Biochemist: Our target is a chemotaxis phosphatase CheX-like domain-containing protein from an Acidobacteriota bacterium, and the sequence may be just one domain of it. CheX proteins are known for removing phosphate from the signalling protein CheY. The binder is a 64-residue miniprotein. Here are the two starting sequences.

Target: MSQTTLAPGLFSEAAQQAARAVFSMMAGMDVDPLEAFEDESPRPFDGVVGLVTFNGAWIGSGMICCREPLACEISSRMLDHSRPAVDAEVLDGMGEIANMVLGNWKEIVETHTGPMTLSIPTVLWAKNFCARLGIRAPWTIQPFMIGDERLEVRVCMKKV

Starting binder: MEIKISKLSLSEGETITIYNADGKIIVEVYVKDGKVYVKKDGIEIEMPVDDDEGIFIFDEEDFQ

Computed backbone of the complex, before any changes:
């Protein structure tokens, strides 16, 4: 029964729902969605990425991407303790956020795709980079503004 | 280019591909036979086992 064609916007709408819930609950932060889009070759940036894989009825990967100042702010809010620069705790916080947002995303989309499992996140921190993990397919990108900073939820999925 | 990887979580057969704006692959990170490798410009090295914090750092000199 799993559909080869899911409803348009399922992935981006699930990302909006997941990000709103997680950032509000865990960090006390409001997220404002921007227009979602697809991209085969997202532009490189300087910053932090939390990456996961999905396996099951659909396979693929997901990521949470943002620049260093937002990564620090997220960690600071989650810990209620200022983190002025990227360090191991900021990276740990980005991994936790990736796990929670992409885990919540998985639970929402599973009602349409069928069951999947989520990996433990890998966290990357670098300059002028793009990253891909798992399959090669176009990314569905749901950007957000959190205050003056941009964050993206990206998913790249294929039906088995 | 210096790349820092924290909490690496890859299974056998999974590859992280790091690429530039032109879509050209800069670095691949993958698991083979239970060990983690980094490949750049056709040169493969085994990623050094890091401390318990799980942060791996490598740069262009590692591929000489």
């Amino acid at each position: 029964m799993s559909q080869t064609t899911l409803a348009p916007g399922l992935f981006s709408e699930a990302a909006q729902q997941a990000a709103r819930a997680v950032f509000s609950m865990m960090a006390g932060m409001d997220v404002d969605p921007l227009e979602a889009f697809e991209d085969e070759s997202p532009r490189p940036f300087d910053g932090v990425v939390g990456l996961v894989t999905f396996n099951g009825a659909w396979i693929g990967s997901g990521m949470i991407c943002c620049r260093e100042p937002l990564a620090c702010e997220i960690s600071s809010r989650m810990l209620d303790h200022s983190r002025p620069a990227v360090d191991a705790e900021v990276l740990d916080g980005m991994g936790e956020i990736a796990n929670m947002v992409l885990g919540n995303w998985k639970e929402i989309v599973e009602t349409h795709t069928g069951p999947m499992t989520l990996s433990i996140p890998t966290v990357l921190w670098a300059k002028n980079f793009c990253a891909r993990l798992g399959i090669r397919a176009p990314w569905t990108i749901q950007p957000f503004m959190i205050g003056d900073e941009r964050l993206e939820v990206r998913v790249c999925m294929k039906k088995v | 280019m210096e790349i820092k990887i924290s909490k690496l979580s890859l299974s056998e057969g999974e590859t992280i591909t790091i690429y530039n704006a032109d879509g050209k692959i800069i670095v691949e990170v993958y698991v083979k036979d239970g060990k983690v490798y980094v490949k750049k410009d056709g040169i493969e090295i085994e990623m050094p086992v890091d401390d318990d914090e799980g942060i791996f750092i490598f740069d262009e000199e590692d591929f000489q």

What does the target's site look like?

Structural biologist: It is mostly strand. Target residues Thr122 to Lys127 and Phe129 to Leu133 run through it, with Leu51 and Thr53 also in strands. Helical Ala88, Leu91 and Asp92 border it, as do loop residues including Pro44, Ile120 and Pro121. The surface is largely greasy, with charge at Asp92, Lys127 and Arg132. Everything we discuss, structures and binding effects alike, is computed; the effects are plausible but unmeasured.

Biochemist: Trial 1 takes binder loop residue Glu14 to Asp. It keeps the negative charge on a shorter side chain. What happens?

Structural biologist: Predicted binding stays about level, so the best design so far keeps Glu14. The model settles on no reliable pose for either version, so there are no contacts with which to explain the result.

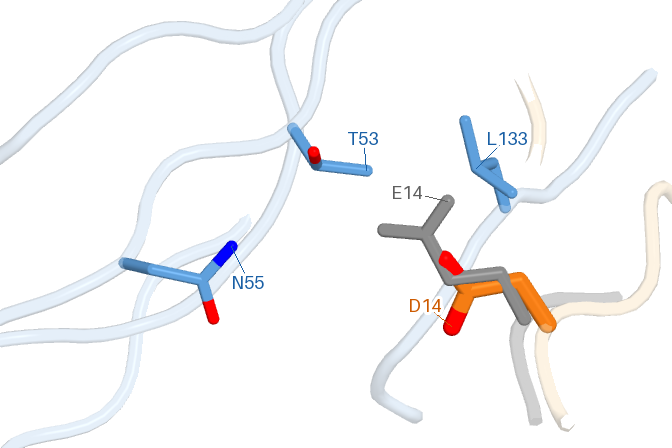
Glu14 to Asp, with the old side chain in gray, the new one in orange and target residues Thr53, Asn55 and Leu133 in blue. Here and below, any dashes link polar atoms that lie close in one sampled model; only those that persist from model to model count as bonds in the text.

Biochemist: Trial 2 changes Lys4, on the binder's first strand, to His. How does that fare?

Structural biologist: The design is more likely to bind, by the model, and His4 is carried forward. The earlier pose was unreliable, so Lys4's role is unclear. His4 now lies against target Trp125 and pairs with it backbone to backbone. An aromatic ring probably suits Trp125 better than a flexible charged chain.

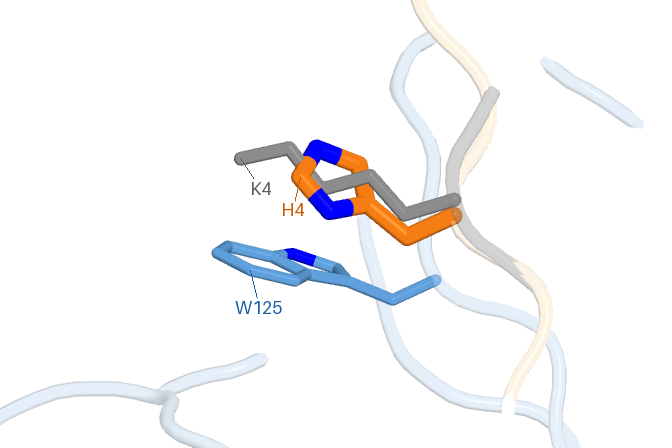
Lys4 to His, beside target Trp125.

Biochemist: Trial 3 turns to the neighbouring loop, with Lys7 to Asn. Lys7 forms a salt bridge with target Asp92. What does the change do?

Structural biologist: The modelled interface improves, and Asn7 joins the best design so far. The salt bridge goes; in its place, the Asn side chain hydrogen-bonds to the backbone of target Pro121. A short polar group may simply fit this spot better than a long charged one.

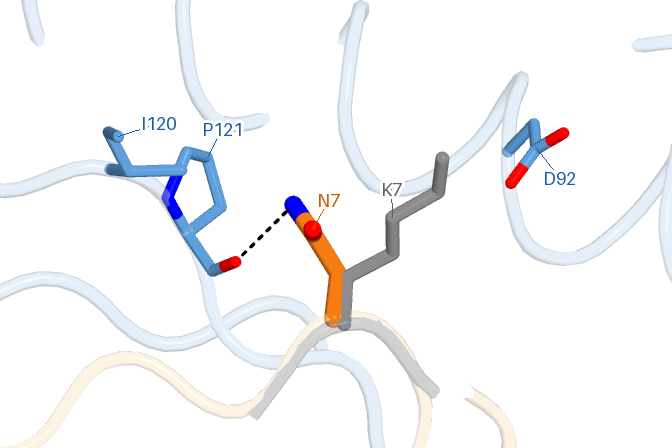
Lys7 to Asn, with target Asp92, Ile120 and Pro121.

Biochemist: Trial 4 makes two changes: Leu10 to Phe in a loop, and Ile18 to Leu on the second strand. Do they help?

Structural biologist: No, the pair is less likely to bind, by the model, and neither is kept. Leu10 had rested against target Leu133, whereas Phe10 only grazes Thr122. Leu18 still covers Phe129, as Ile18 did. Ser6 also loses its contact with target Leu91, though Asn7 gains a backbone hydrogen bond to Thr122. The lost greasy contacts may contribute, but the two changes can't be separated.

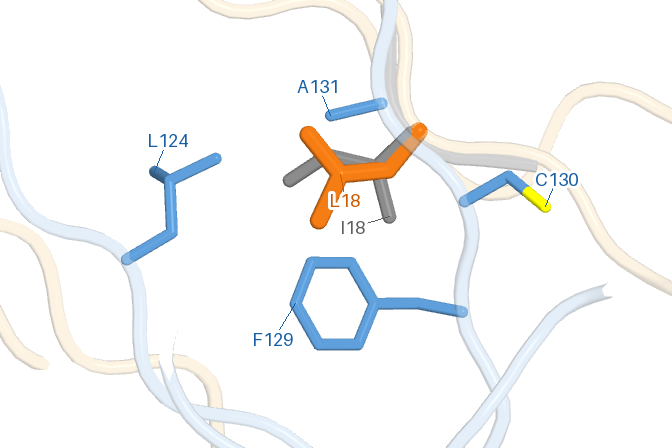
Ile18 to Leu, with target Leu124, Phe129, Cys130 and Ala131.

Biochemist: Trial 5 replaces Tyr19, on the second strand, with Arg. What becomes of the interface?

Structural biologist: It deteriorates greatly in the model, so Tyr19 stays. Tyr19 lies across target Cys130, Ala131 and Arg132 and pairs with Cys130 through the backbone. With Arg19 the pose is no longer reliable. Placing a positive charge near target Arg132 is a plausible cause.

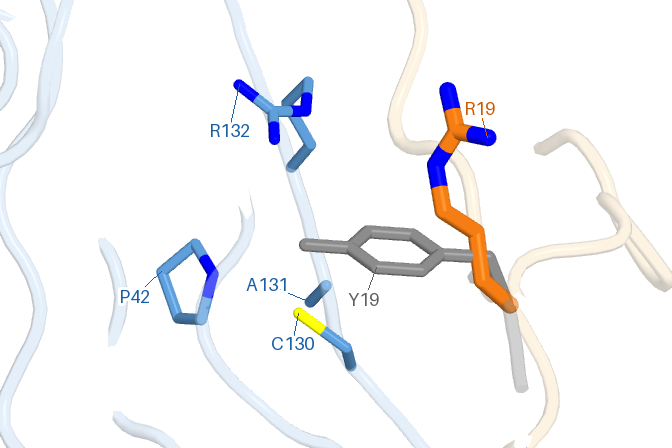
Tyr19 to Arg, near target Pro42, Cys130, Ala131 and Arg132.

Biochemist: Trial 6 pairs Leu8 to Met with Thr15 to Asp, both in loops. And the result?

Structural biologist: Binding is predicted to be far less likely, and both original residues remain. Leu8 had only brushed target Thr122, and Thr15 had lightly touched Arg132, Leu133 and Gly134. The new pose is unreliable. Such slight contacts don't account for so large a drop, nor can we say which change matters more.

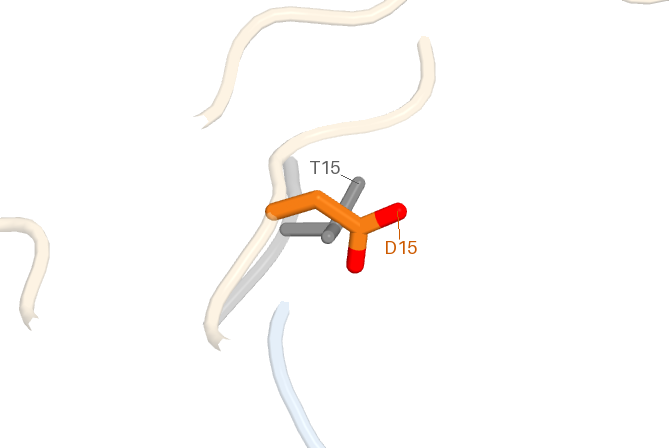
Thr15 to Asp, with no target residue close enough to be drawn.

Biochemist: Trial 7 puts Tyr in place of Met1, at the very start of the chain. Does the ring matter?

Structural biologist: Hardly at all: predicted binding is essentially unchanged, and Met1 stays. Met1 lightly touches target Ala126, Lys127 and Phe129, while Tyr1 reaches only Lys127, just as lightly. A loosely engaged chain end may tolerate either side chain.

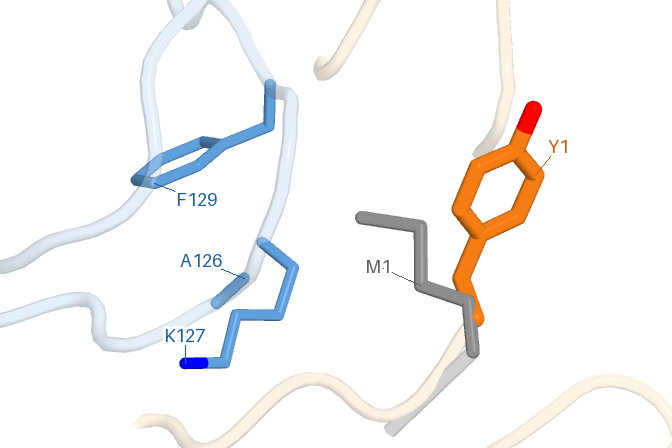
Met1 to Tyr, with target Ala126, Lys127 and Phe129.

Biochemist: Trial 8 returns to Glu14, this time changing it to Lys and so reversing the charge. What does the model say?

Structural biologist: Lys14 makes the design less likely to bind, by the model, so Glu14 remains. Glu14 grazes target Thr53 and Leu133. Lys14 keeps the touch on Leu133 but exchanges Thr53 for Asn55. Losing the negative charge may be part of the cost.

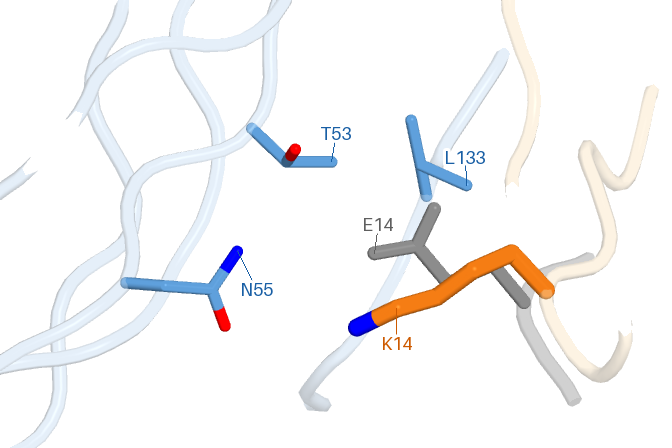
Glu14 to Lys, with target Thr53, Asn55 and Leu133.

Biochemist: Trial 9 tries Met for Ile16, on the second strand. Ile16 sits against target Leu51, Thr122 and Leu133. Is Met a fair substitute?

Structural biologist: It comes out about even in predicted binding, and Ile16 is retained. Met16 keeps Thr122, gives up Leu51 and Leu133, and picks up Leu124. Elsewhere, binder Ile55 gains contact with target Leu91. One greasy chain seems able to stand in for another here.

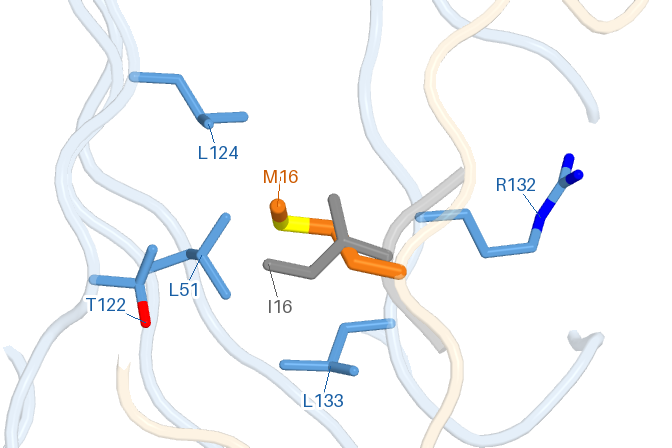
Ile16 to Met, with target Leu51, Thr122, Leu124, Arg132 and Leu133.

Biochemist: Trial 10 goes back to His4 and makes it Gln, which is polar but has no ring. How does it compare?

Structural biologist: The modelled interface deteriorates, so His4 stays. Both residues lie against target Trp125 and share the same backbone pairing, so the listed contacts don't separate them. The missing aromatic ring is a reasonable suspect, in keeping with the gain when His replaced Lys.

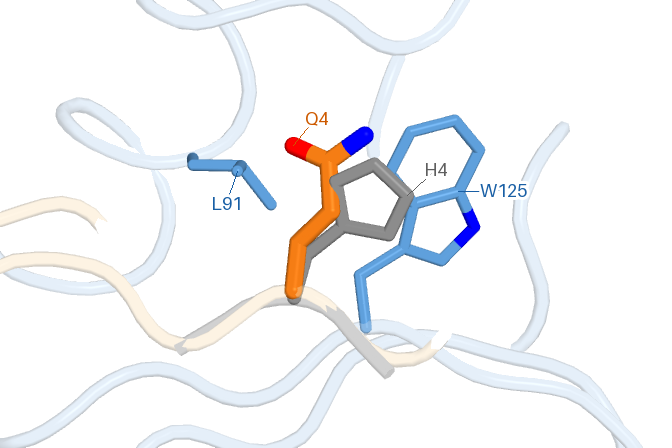
His4 to Gln, with target Leu91 and Trp125.

Biochemist: Trial 11 revisits Ile16, now with Phe. What does a bulky ring do there?

Structural biologist: Predicted binding falls sharply, and Ile16 is kept. Its contacts with target Leu51, Thr122 and Leu133 give way to a pose the model cannot trust. The ring is probably too large for this place, where the slimmer Met held level.

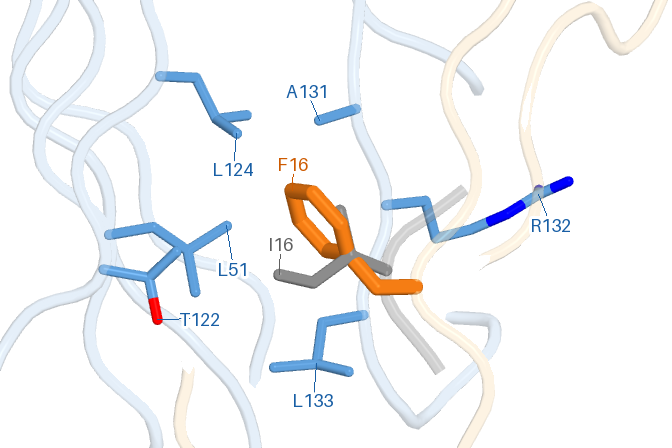
Ile16 to Phe, with target Leu51, Thr122, Leu124, Ala131, Arg132 and Leu133.

Biochemist: Trial 12 combines Ile5 to Leu, on the first strand, with Glu14 to His. How do they do together?

Structural biologist: Much worse: the design is far less likely to bind, by the model, and neither change is adopted. Ile5 had rested against target Leu124, and Glu14 had grazed Thr53 and Leu133. Neither new residue has a dependable pose. Branched Ile5 may suit the strand better than Leu, but the pairing leaves that open.

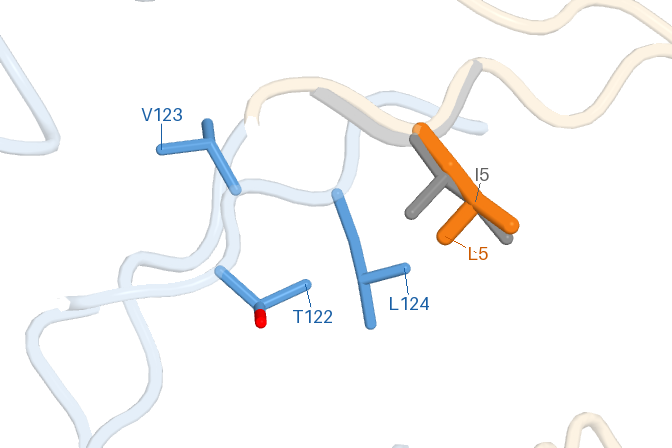
Ile5 to Leu, with target Thr122, Val123 and Leu124.

Biochemist: Trial 13 changes Glu14 alone, to small, uncharged Ser. How does the interface take it?

Structural biologist: The modelled interface deteriorates, and Glu14 stays. Ser14 still brushes target Leu133 but no longer reaches Thr53. Lys14 lost that touch too, so a negatively charged chain long enough to reach Thr53 may be useful.

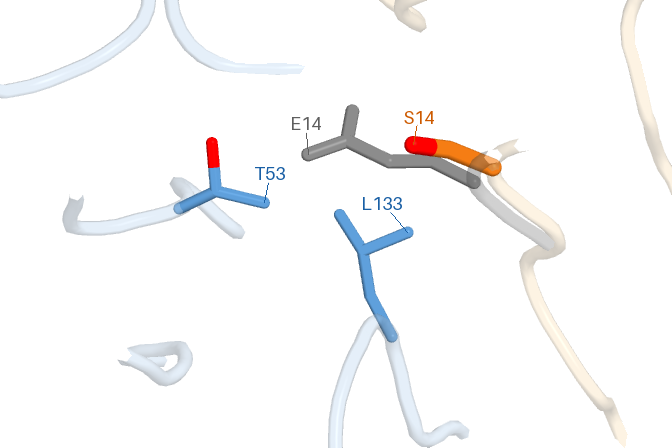
Glu14 to Ser, with target Thr53 and Leu133.

Biochemist: Trial 14 replaces Ser6, on the first strand, with Lys. Ser6 touches target Leu91 and pairs with Val123 through the backbone. What does the longer, charged chain do?

Structural biologist: It makes the design more likely to bind, by the model, and Lys6 is carried forward. The pairing with Val123 survives. Lys6 now covers target Ala88, Leu91 and Asp92 and forms a salt bridge with Asp92, while binder Glu53 also settles against Ala88. The attraction between opposite charges offers a sensible explanation.

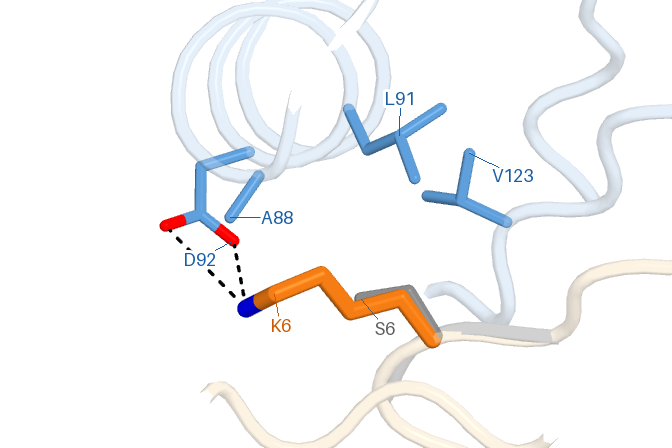
Ser6 to Lys, with target Ala88, Leu91, Asp92 and Val123.

Biochemist: Trial 15 alters the tail with Phe63 to Leu and Gln64 to Asn. Does the tail matter?

Structural biologist: The modelled interface improves, and both changes enter the best design so far. Yet neither position holds a steady contact with the target, before or after. The contacts therefore offer no explanation, and the credit can't be divided.

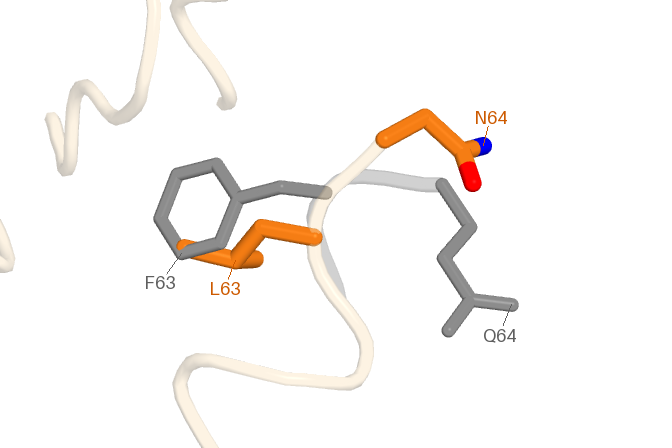
Phe63 to Leu and Gln64 to Asn, with no target residue close enough to be drawn.

Biochemist: Trial 16 lengthens loop residue Asp22 to Glu, keeping its charge. Any effect?

Structural biologist: None to speak of in predicted binding, so Asp22 stays. Neither side chain makes a steady contact with the target, which fits the flat result.

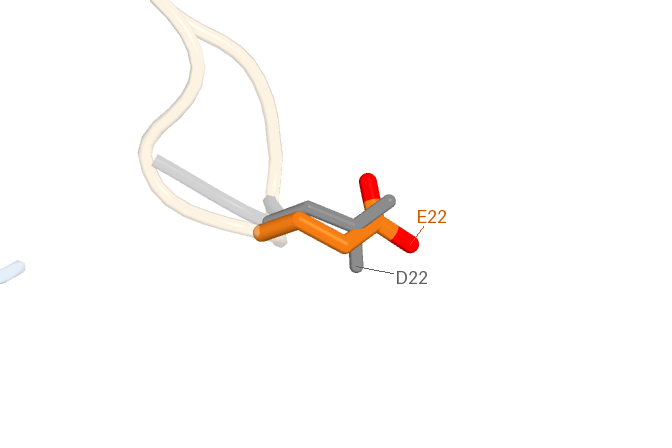
Asp22 to Glu, with no target residue close enough to be drawn.

Biochemist: Trial 17 trims Val36, on the fourth strand, to Ala. Does the smaller side chain register?

Structural biologist: Predicted binding holds steady, and Val36 is retained. This position has no steady target contact with either residue. Asn7 gains a backbone hydrogen bond to target Thr122, but without any overall benefit.

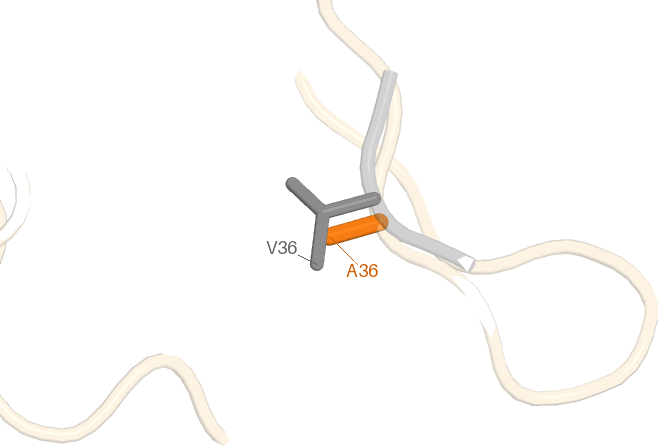
Val36 to Ala, with no target residue close enough to be drawn.

Biochemist: Trial 18 changes two strand residues that face the target: Ile5 to Met and Ile18 to Val. Are they interchangeable with the originals?

Structural biologist: Not together: the design becomes far less likely to bind, by the model, and both Ile residues stay. Oddly, Met5 still meets target Leu124 and Val18 still meets Phe129. Binder Ile3 even gains Ala126, and Asn7 a backbone hydrogen bond to Thr122. The contacts don't explain the fall, and neither change can be singled out.

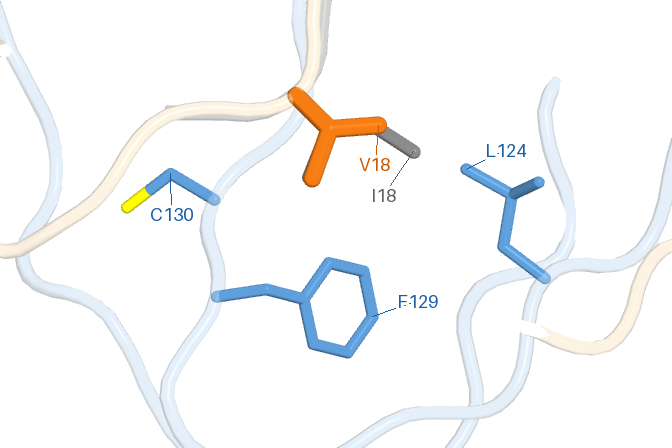
Ile18 to Val, with target Leu124, Phe129 and Cys130.

Biochemist: Trial 19 joins Ile16 to Leu, on the second strand, with Val49 to Phe, in a loop. Where does this pair land?

Structural biologist: It is more likely to bind, by the model, and both changes are carried forward. The contacts give no clear reason. Ile16 had sat firmly against target Leu51, Thr122, Leu124 and Leu133; Leu16 only skims Leu51, Ala131, Arg132 and Leu133. Residue 49 has no steady contact either way. Glu53 leaves target Ala88, while Asn7 gains its backbone hydrogen bond to Thr122. Neither change can claim the gain.

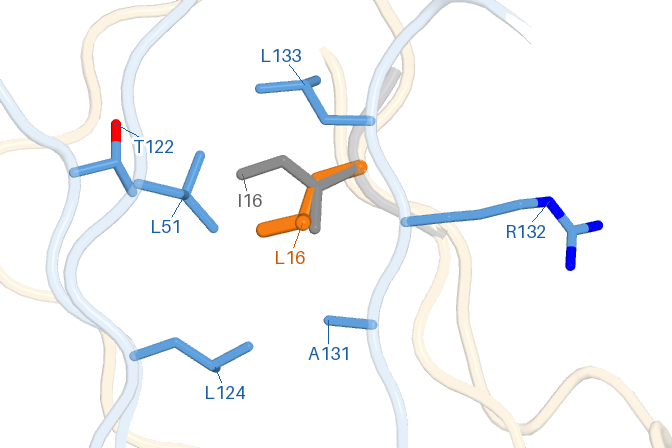
Ile16 to Leu, with target Leu51, Thr122, Leu124, Ala131, Arg132 and Leu133.

Biochemist: Which design stands as the best overall, and what does this target want from a binder?

Structural biologist: The design from trial 19 does. It is predicted to be far more likely to bind than the start, with a confidently modelled interface.

Final binder: MEIHIKNLSLSEGETLTIYNADGKIIVEVYVKDGKVYVKKDGIEIEMPFDDDEGIFIFDEEDLN

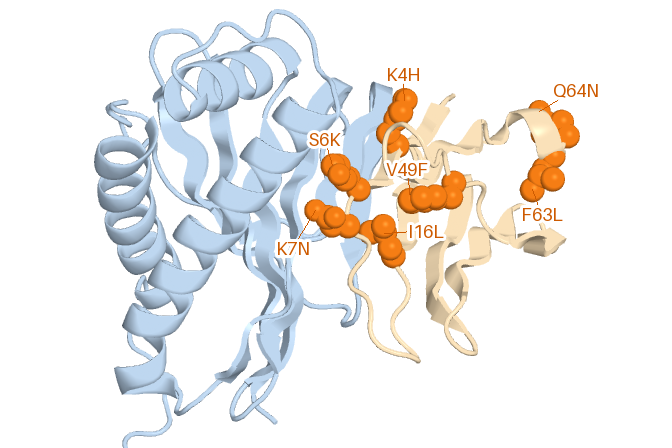
The whole final complex, with the target in pale blue, the binder in pale orange and the side chains that differ from the start as orange spheres.

The predictions favor two binder strands laid along the target's strands. On the first, position 4 wants an aromatic His against target Trp125, position 5 a greasy Ile against Leu124, and position 6 a Lys that reaches Asp92. On the second, Thr17 pairs with target Arg132, Ile18 covers Leu124 and Phe129, and Tyr19 spans Cys130 to Arg132. Between them, a short polar Asn7 and Ser9 supply hydrogen bonds along Ile120 to Thr122, and Leu10 meets Leu133.

As for what to avoid, the clearest warnings are Arg at 19 and Phe at 16, where a slimmer greasy residue looks safer. Glu14 is better not swapped for Lys or Ser. Changes at 5, 8, 10, 15 and 18 did poorly only in combinations, so keeping the originals there is prudent rather than proven. The gains that came with the tail changes, and with Leu16 and Phe49 together, remain unexplained and are weaker guides for a new design.